Reading the interface of a CutC minibinder

The starting design is a 70-residue minibinder that lies strand to strand against the copper homeostasis protein CutC from Sharpea azabuensis. Every structure and change in binding here is computed, not measured.

Target sequence: MMIEICCGSYEDGMNTYYGGAKRIELNSALYLGGLSPSVSTLKLLKAKTDLKIICMVRPRGAGFCYDDNEFIQMKEEAKYFLENSADGLAFGFLNDNKTINILDSFLILRLQSHMMKIL

Starting binder: DPPWEPAELEVFRDDDPDAASSVIVTARLRVLRSTAKGYTIEVEYRGRVYRAFVPRGAPLDSDNIRLIEN

Computed backbone of the complex, before any changes:
Amino acid sequence: MMIEICCGSYEDGMNTYYGGAKRIELNSALYLGGLSPSVSTLKLLKAKTDLKIICMVRPRGAGFCYDDNEFIQMKEEAKYFLENSADGLAFGFLNDNKTINILDSFLILRLQSHMMKIL
Amino acid sequence: DPPWEPAELEVFRDDDPDAASSVIVTARLRVLRSTAKGYTIEVEYRGRVYRAFVPRGAPLDSDNIRLIEN
Repeated sequence: MMIEICCGSYEDGMNTYYGGAKRIELNSALYLGGLSPSVSTLKLLKAKTDLKIICMVRPRGAGFCYDDNEFIQMKEEAKYFLENSADGLAFGFLNDNKTINILDSFLILRLQSHMMKIL
Repeated sequence: DPPWEPAELEVFRDDDPDAASSVIVTARLRVLRSTAKGYTIEVEYRGRVYRAFVPRGAPLDSDNIRLIEN
């Protein structure tokens, strides 16, 4: 069993690493509940630490019901995180009625599984 | 030693792609140090102690501190 700490910046990630954690969920804008981090922050932390890094995939702070253009962006960001050594992704999808969007969740999970096998 | 306080934390399975299997547990948490940059904490669950640093501005709760079961 391992502890996972939410981090909102490169500095947060470095301080968490020095504090002894081996796993983080990497975000930006924690004051909005956590949005996708920059790929640059991921790359710096992977270059400087041996952390397991789970990247948030969340393009905006207003809920978890995304339109087609937002989902296209989320897929591209997910791909870049995985190509840059992210150990996993964090995300959530809701339908308009606040239930889990199983199809979009499955598509992102399938992308993650496929990319981890190739990388 | 600082006192232990109960904390409700979420336990996730790392090998479960459907994260829906997560559960809320009662663990114990204590703050060893508090600085302008954040908190050095310990979490105890089922006889194991985990030390970590939680950055400033993040509440010491299940949204910012998780346990991952392998």

The binder's N64, R66 and I68 form backbone hydrogen bonds with target C6, E4 and M2. Its strands 3 to 5 gather around target M1, I3 and I5, while its F53 rests against a target helix. Each variant is built on and compared with the current lead, initially this design.

Q: What does Y45F do to predicted affinity for the target?

A: It leaves it about the same, and the swap is not kept. Either ring on binder strand 3 lies against target M1, so the tyrosine hydroxyl seems dispensable.

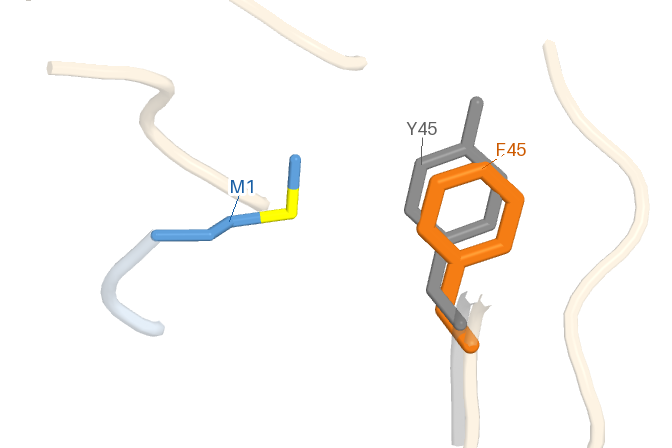
Y45F beside target M1, with the old side chain gray, the new one orange and target residues blue. These views use one predicted model apiece and draw its polar contacts as dashes; the text counts only contacts that most of the models share.

Q: Do Y50R, F53H and I65Q together favour or disfavour binding?

A: They disfavour predicted binding. The binder's H53 keeps the old helix contacts, and its R50 gains a hydrogen bond to the backbone of target M1. However, R50 and Q65 both lose target I3, probably because polar groups cover that hydrocarbon side chain poorly.

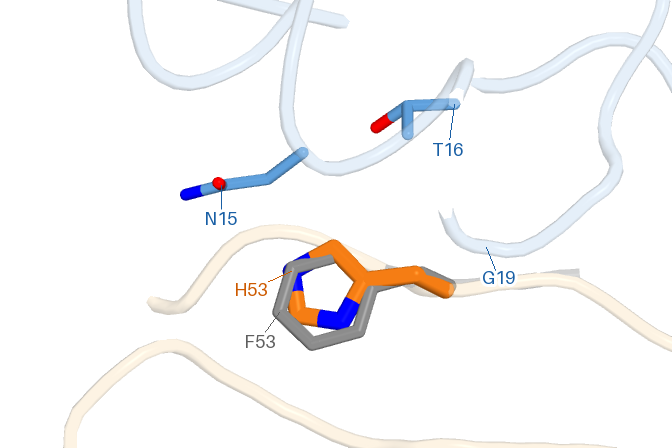
F53H with target N15, T16 and G19.

Q: In the model, do A52F, R66V and I68F tighten or loosen the complex?

A: They loosen it greatly. The binder's F52 loses target I5, and its uncharged V66 gives up salt bridges to target E4 and E25. Added contact between binder F68 and target M2 does not compensate, though no single swap can be blamed.

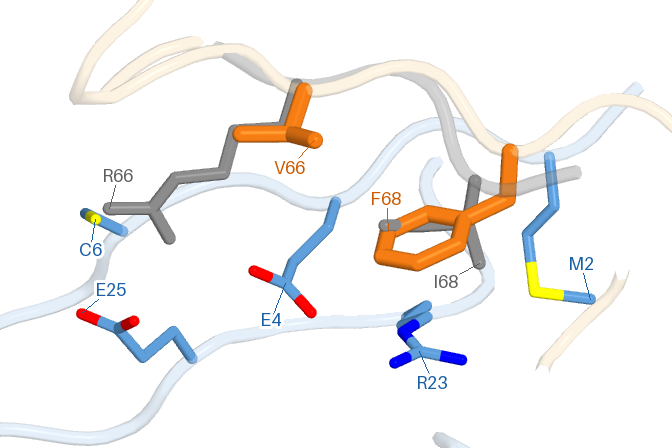
I68F and R66V with target M2, E4, C6, R23 and E25.

Q: True or false: R51L, F53I and L67I weaken binding?

A: True, predicted binding is much weaker. The binder's L51 remains peripheral, while its I53 trades packing against target N15 and T16 for G19. Binder I67 still reaches target M1 and I3, but its neighbours A52 and I65 lose I3. Side-chain shape may matter as much as hydrophobicity.

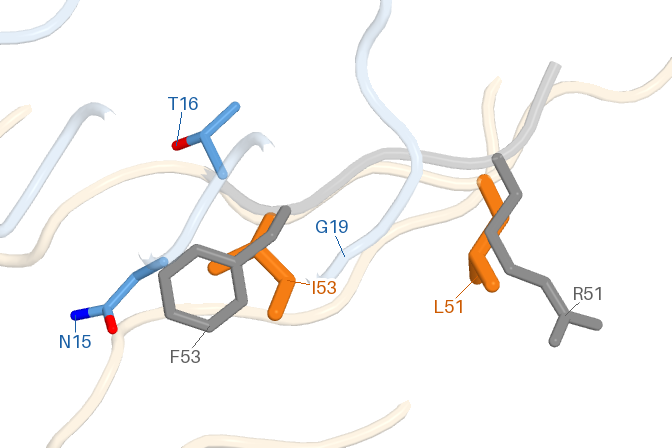
F53I and R51L with target N15, T16 and G19.

Q: What does L67S do to predicted affinity?

A: It reduces it sharply. Leucine on binder strand 5 spans target M1 and I3, whereas small, polar serine reaches only M1. The binder's V43, A52 and I65 lose target I3 too, suggesting that the leucine holds a whole hydrophobic cluster together.

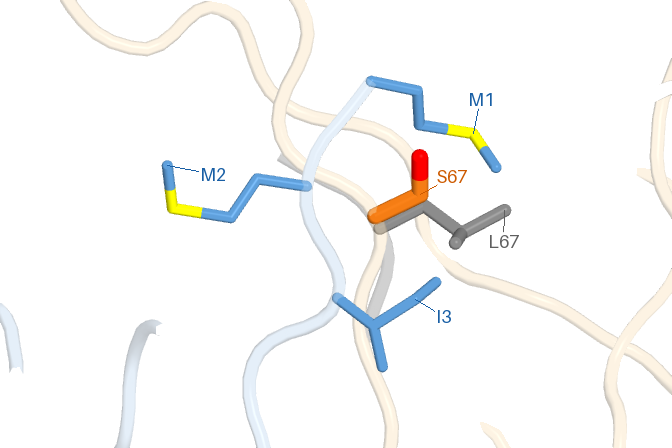
L67S with target M1, M2 and I3.

Q: Does A52V favour or disfavour binding?

A: It favours predicted binding, and this variant becomes the current lead. Valine on binder strand 4 keeps target I3 and reaches target A21 in place of I5. Although binder I65 loses target I3 and binder L67 loses target M1, a small, branched side chain that suits strands plausibly fills this space better.

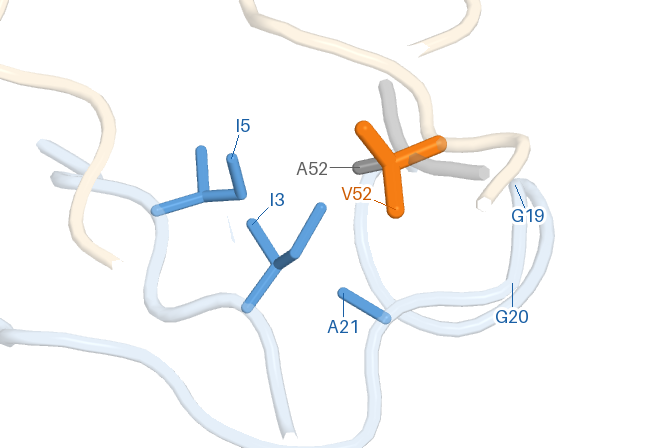
A52V with target I3, I5, G19, G20 and A21.

Q: In the model, do P17L, R66L and L67V tighten or loosen the complex?

A: They loosen it considerably. The binder's loop residue 17 only grazes the target either way. Its L66 cannot form the salt bridges to target E4 and E25, and although the shorter V67 touches target M1 and I3, binder V43 loses I3. Both lost charge and altered packing may contribute.

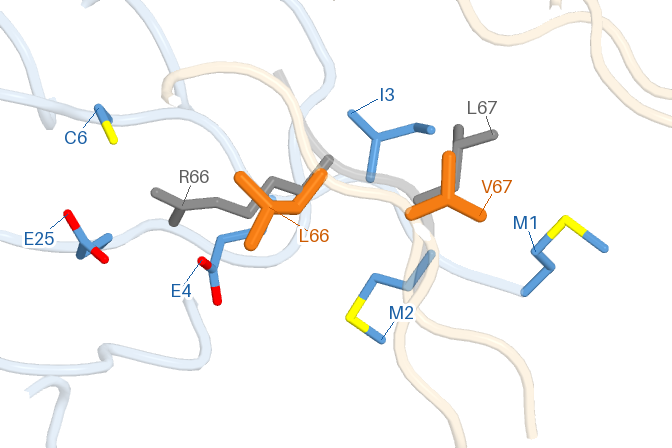
R66L and L67V with target M1, M2, I3, E4, C6 and E25.

Q: True or false: P17V, Y50D and V52P weaken binding?

A: True, the prediction is far poorer, with no reliable placement of the binder. Explanations are therefore tentative: Y50D puts charge where a ring covered target M1 and I3, and V52P removes a backbone NH from within binder strand 4.

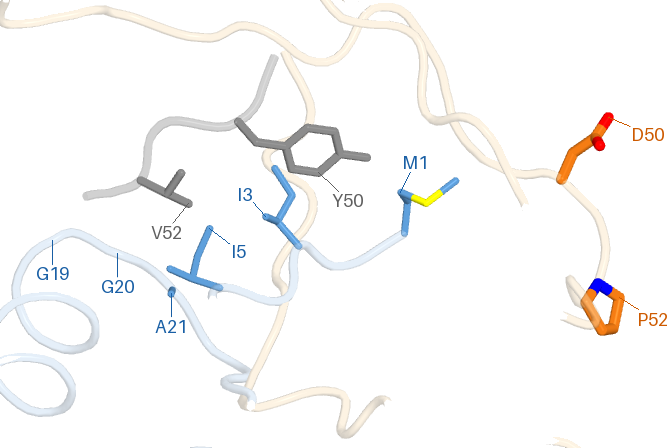
V52P and Y50D laid onto the earlier design's pose, with target M1, I3, I5, G19, G20 and A21.

Q: What does R66K do to predicted affinity?

A: Very little, so the current lead stands. Lysine loses the salt bridge to target E4 but retains the backbone hydrogen bond to it and the bridge to target E25. Either positive side chain seems adequate.

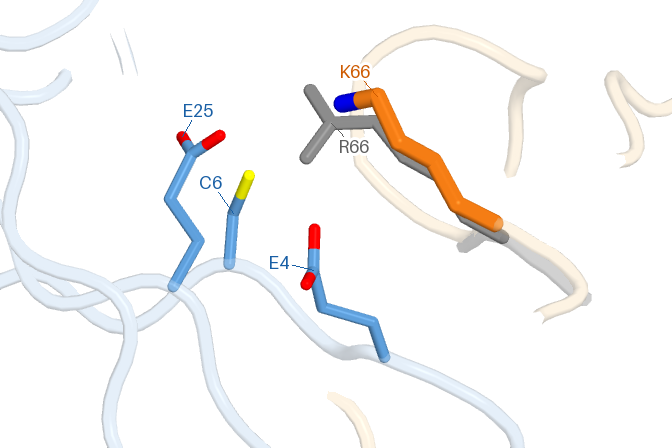
R66K with target E4, C6 and E25.

Q: Do Y50D, A58L and I68L favour or disfavour binding?

A: They disfavour it in the prediction. The binder's loop residue L58 gains packing against target C6 and L30, but its D50 loses target M1 and its L68 loses target E4. Replacing a ring with a charge beside hydrophobic residues is a plausible cost.

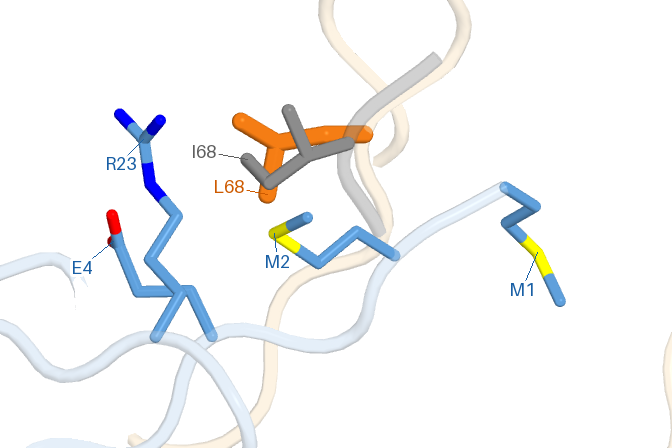
I68L with target M1, M2, E4 and R23.

Q: In the model, do F53R, R66E and N70R tighten or loosen the complex?

A: They loosen it severely, and no trustworthy pose emerges. Binder E66 would face the like charges of target E4 and E25, and binder R53 would replace the ring against the target helix. Either could hurt, while binder position 70 previously only skimmed target M1.

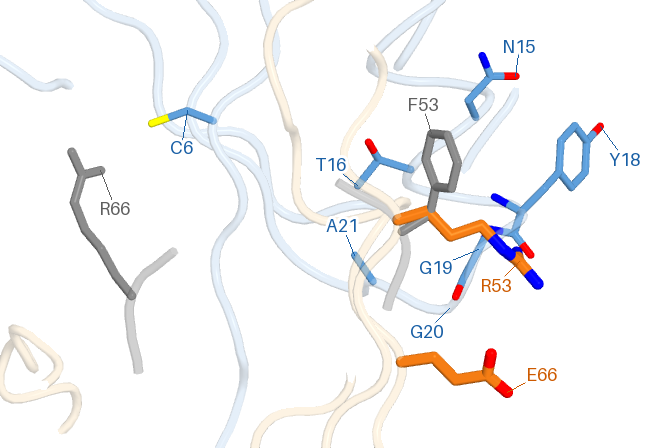
R66E and F53R laid onto the earlier design's pose, with target C6, N15, T16, Y18, G19, G20 and A21.

Q: True or false: R48E, N64S and I68V weaken binding?

A: False, predicted binding strengthens, and all three swaps join A52V in the current lead. The binder's E48 makes no lasting target contact, while its smaller S64 and V68 keep their backbone hydrogen bonds. Binder V52, I65 and L67 regain target I5, I3 and M1 respectively, though binder V54 loses I5. The strands may settle together better, but no one swap can take the credit.

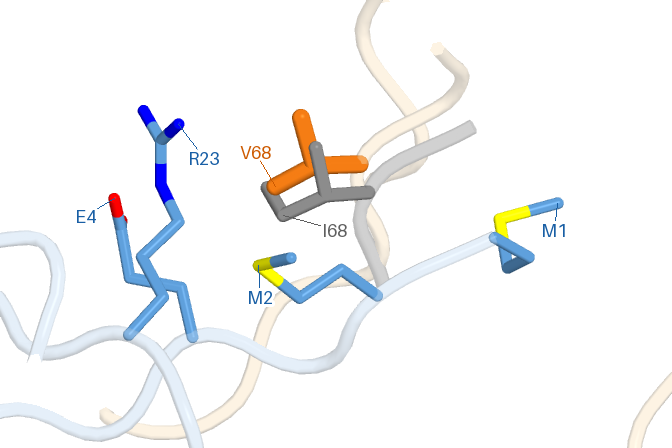
I68V with target M1, M2, E4 and R23.

Q: What do D18A, Y50F and R66K do to predicted affinity?

A: They leave it about level and are not kept. The binder's A18 brushes target F91, its F50 adds target M2, and its V54 recovers target I5. Binder K66 loses the bridges to target E4 and E25 but also ends a close approach to positively charged target R110, so gains and losses may cancel.

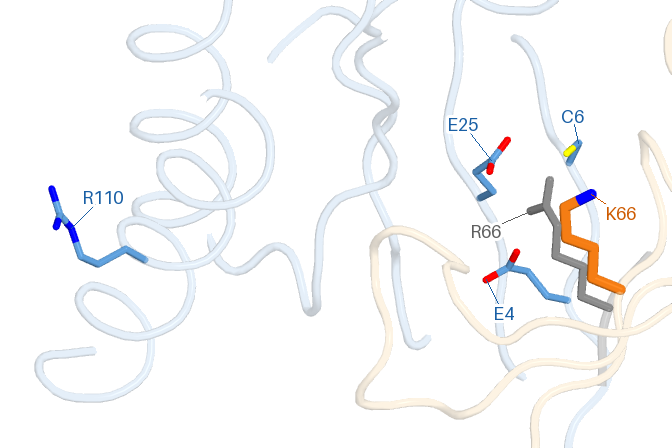
R66K with target E4, C6, E25 and R110.

Q: Do D16Q, P17T and V52M favour or disfavour binding?

A: They strongly disfavour predicted binding. Neither loop swap makes a steady target contact. The binder's M52 trades target I5 for G20, while its I65 and L67 lose target I3 and M1. Methionine may be too long for this space, although the loop could matter indirectly.

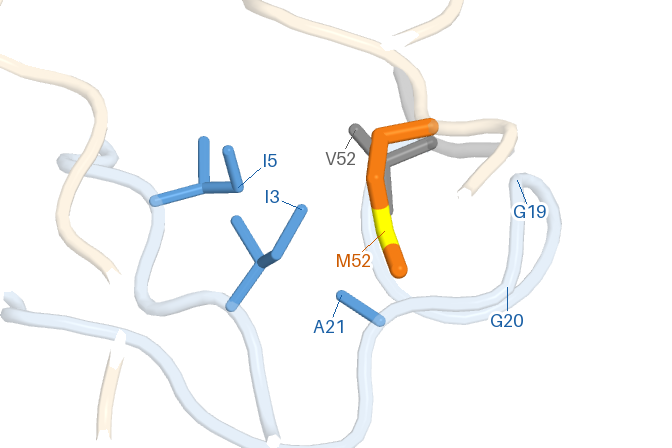
V52M with target I3, I5, G19, G20 and A21.

Q: In the model, do A7I, Y50F and R66K tighten or loosen the complex?

A: They tighten it, and all three enter the current lead. The binder's F50 again adds target M2, its V54 recovers target I5, and its K66 sheds both the salt bridges and the approach to target R110. Those swaps made little difference alongside D18A, which points to A7I or to retaining binder D18. Binder I7 has no steady target contact, so the contacts do not explain the difference.

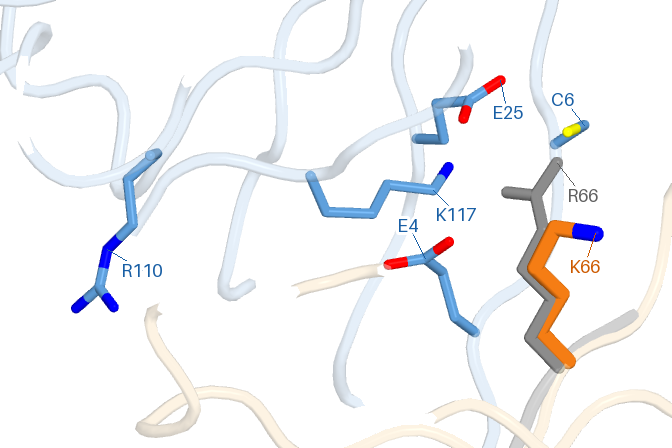
R66K with target E4, C6, E25, R110 and K117.

Q: True or false: V54P, S64A and I65Q weaken binding?

A: True, the prediction is much worse and gives no dependable pose. Proline may distort binder strand 4 beside target I5, and glutamine brings polarity to where isoleucine covered target I3 and I5. Alanine could in principle still make the backbone hydrogen bond to target C6.

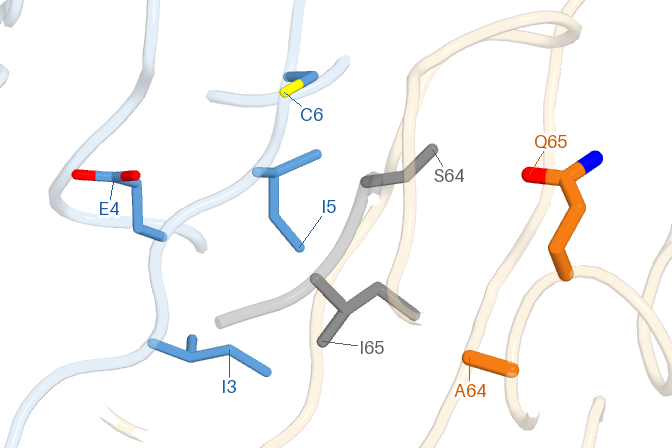
I65Q and S64A laid onto the earlier design's pose, with target I3, E4, I5 and C6.

Q: What do A20Q, Y45R and R51Y do to predicted affinity?

A: They reduce it. The binder's Q20 gains contact with target I100 and its Y51 stays marginal, but its R45 hardly reaches target M1. Since phenylalanine was tolerated at binder position 45, losing the ring is a likely cost.

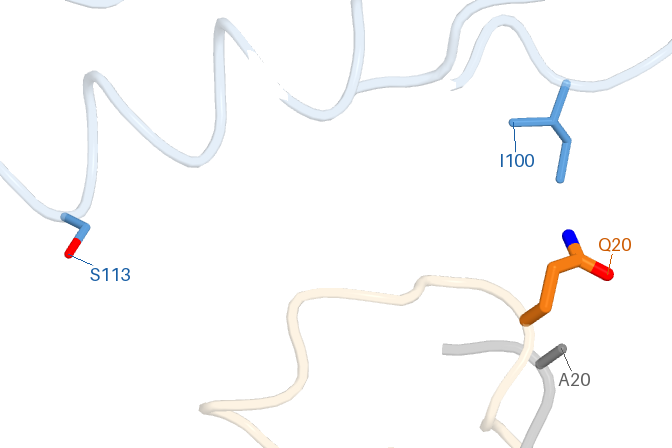
A20Q with target I100 and S113.

Q: Do D18H, S64W and I65A favour or disfavour binding?

A: They disfavour modelled binding. The binder's H18 reaches target L109, and its W64 keeps the backbone hydrogen bond to target C6. Yet binder A65 and V54 both lose target I5, suggesting that alanine is too short to cover it.

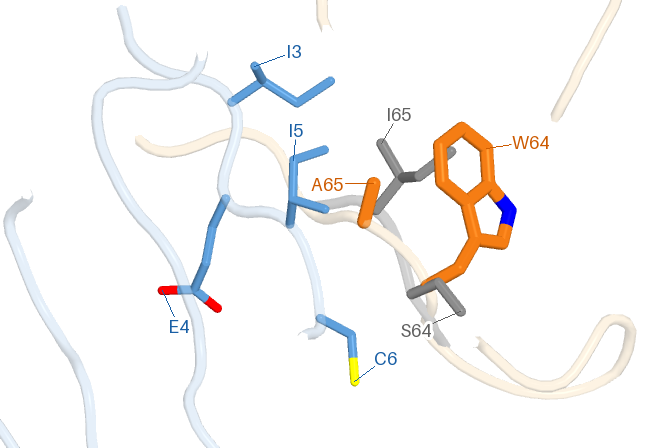
I65A and S64W with target I3, E4, I5 and C6.

The best design overall carries A7I, R48E, Y50F, A52V, N64S, R66K and I68V. It is predicted to bind far better than the start, with a confidently modelled interface.

Final binder: DPPWEPIELEVFRDDDPDAASSVIVTARLRVLRSTAKGYTIEVEYRGEVFRVFVPRGAPLDSDSIKLVEN

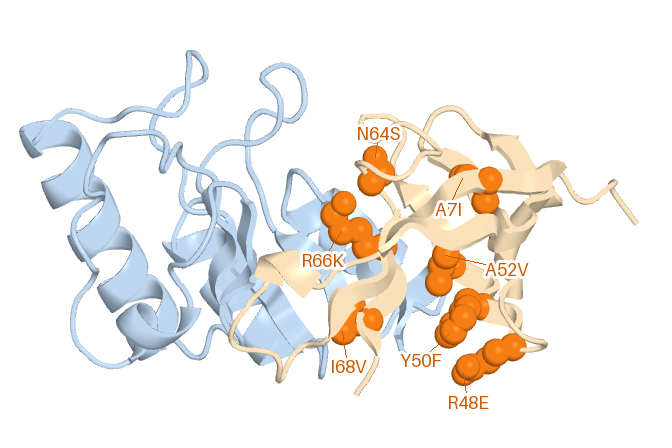
The final complex, with the target pale blue, the binder pale orange and side chains that differ from the start as orange spheres.

The predictions favour a binder that pairs its backbone with target M2, E4 and C6 through positions 68, 66 and 64, and covers target M1, I3 and I5 with well-fitted hydrophobic side chains. On the binder, that means aromatic rings at 45 and 50, valine at 43, 52 and 54, isoleucine at 65 and leucine at 67, plus phenylalanine at 53 against target N15 and T16. Serine at 64 and valine at 68 suffice, and 66 does best with lysine or arginine, even though the final lysine makes no salt bridge. Binder D14 and K37 supply bridges to target R23 and E11.

The predictions argue against polar or charged side chains in the hydrophobic cluster, bulk at binder position 52, proline within strand 4 and negative charge facing target E4 and E25. Most of these warnings come from combined swaps, with only L67S tested alone. New loop contacts did not rescue variants that also disturbed the central packing.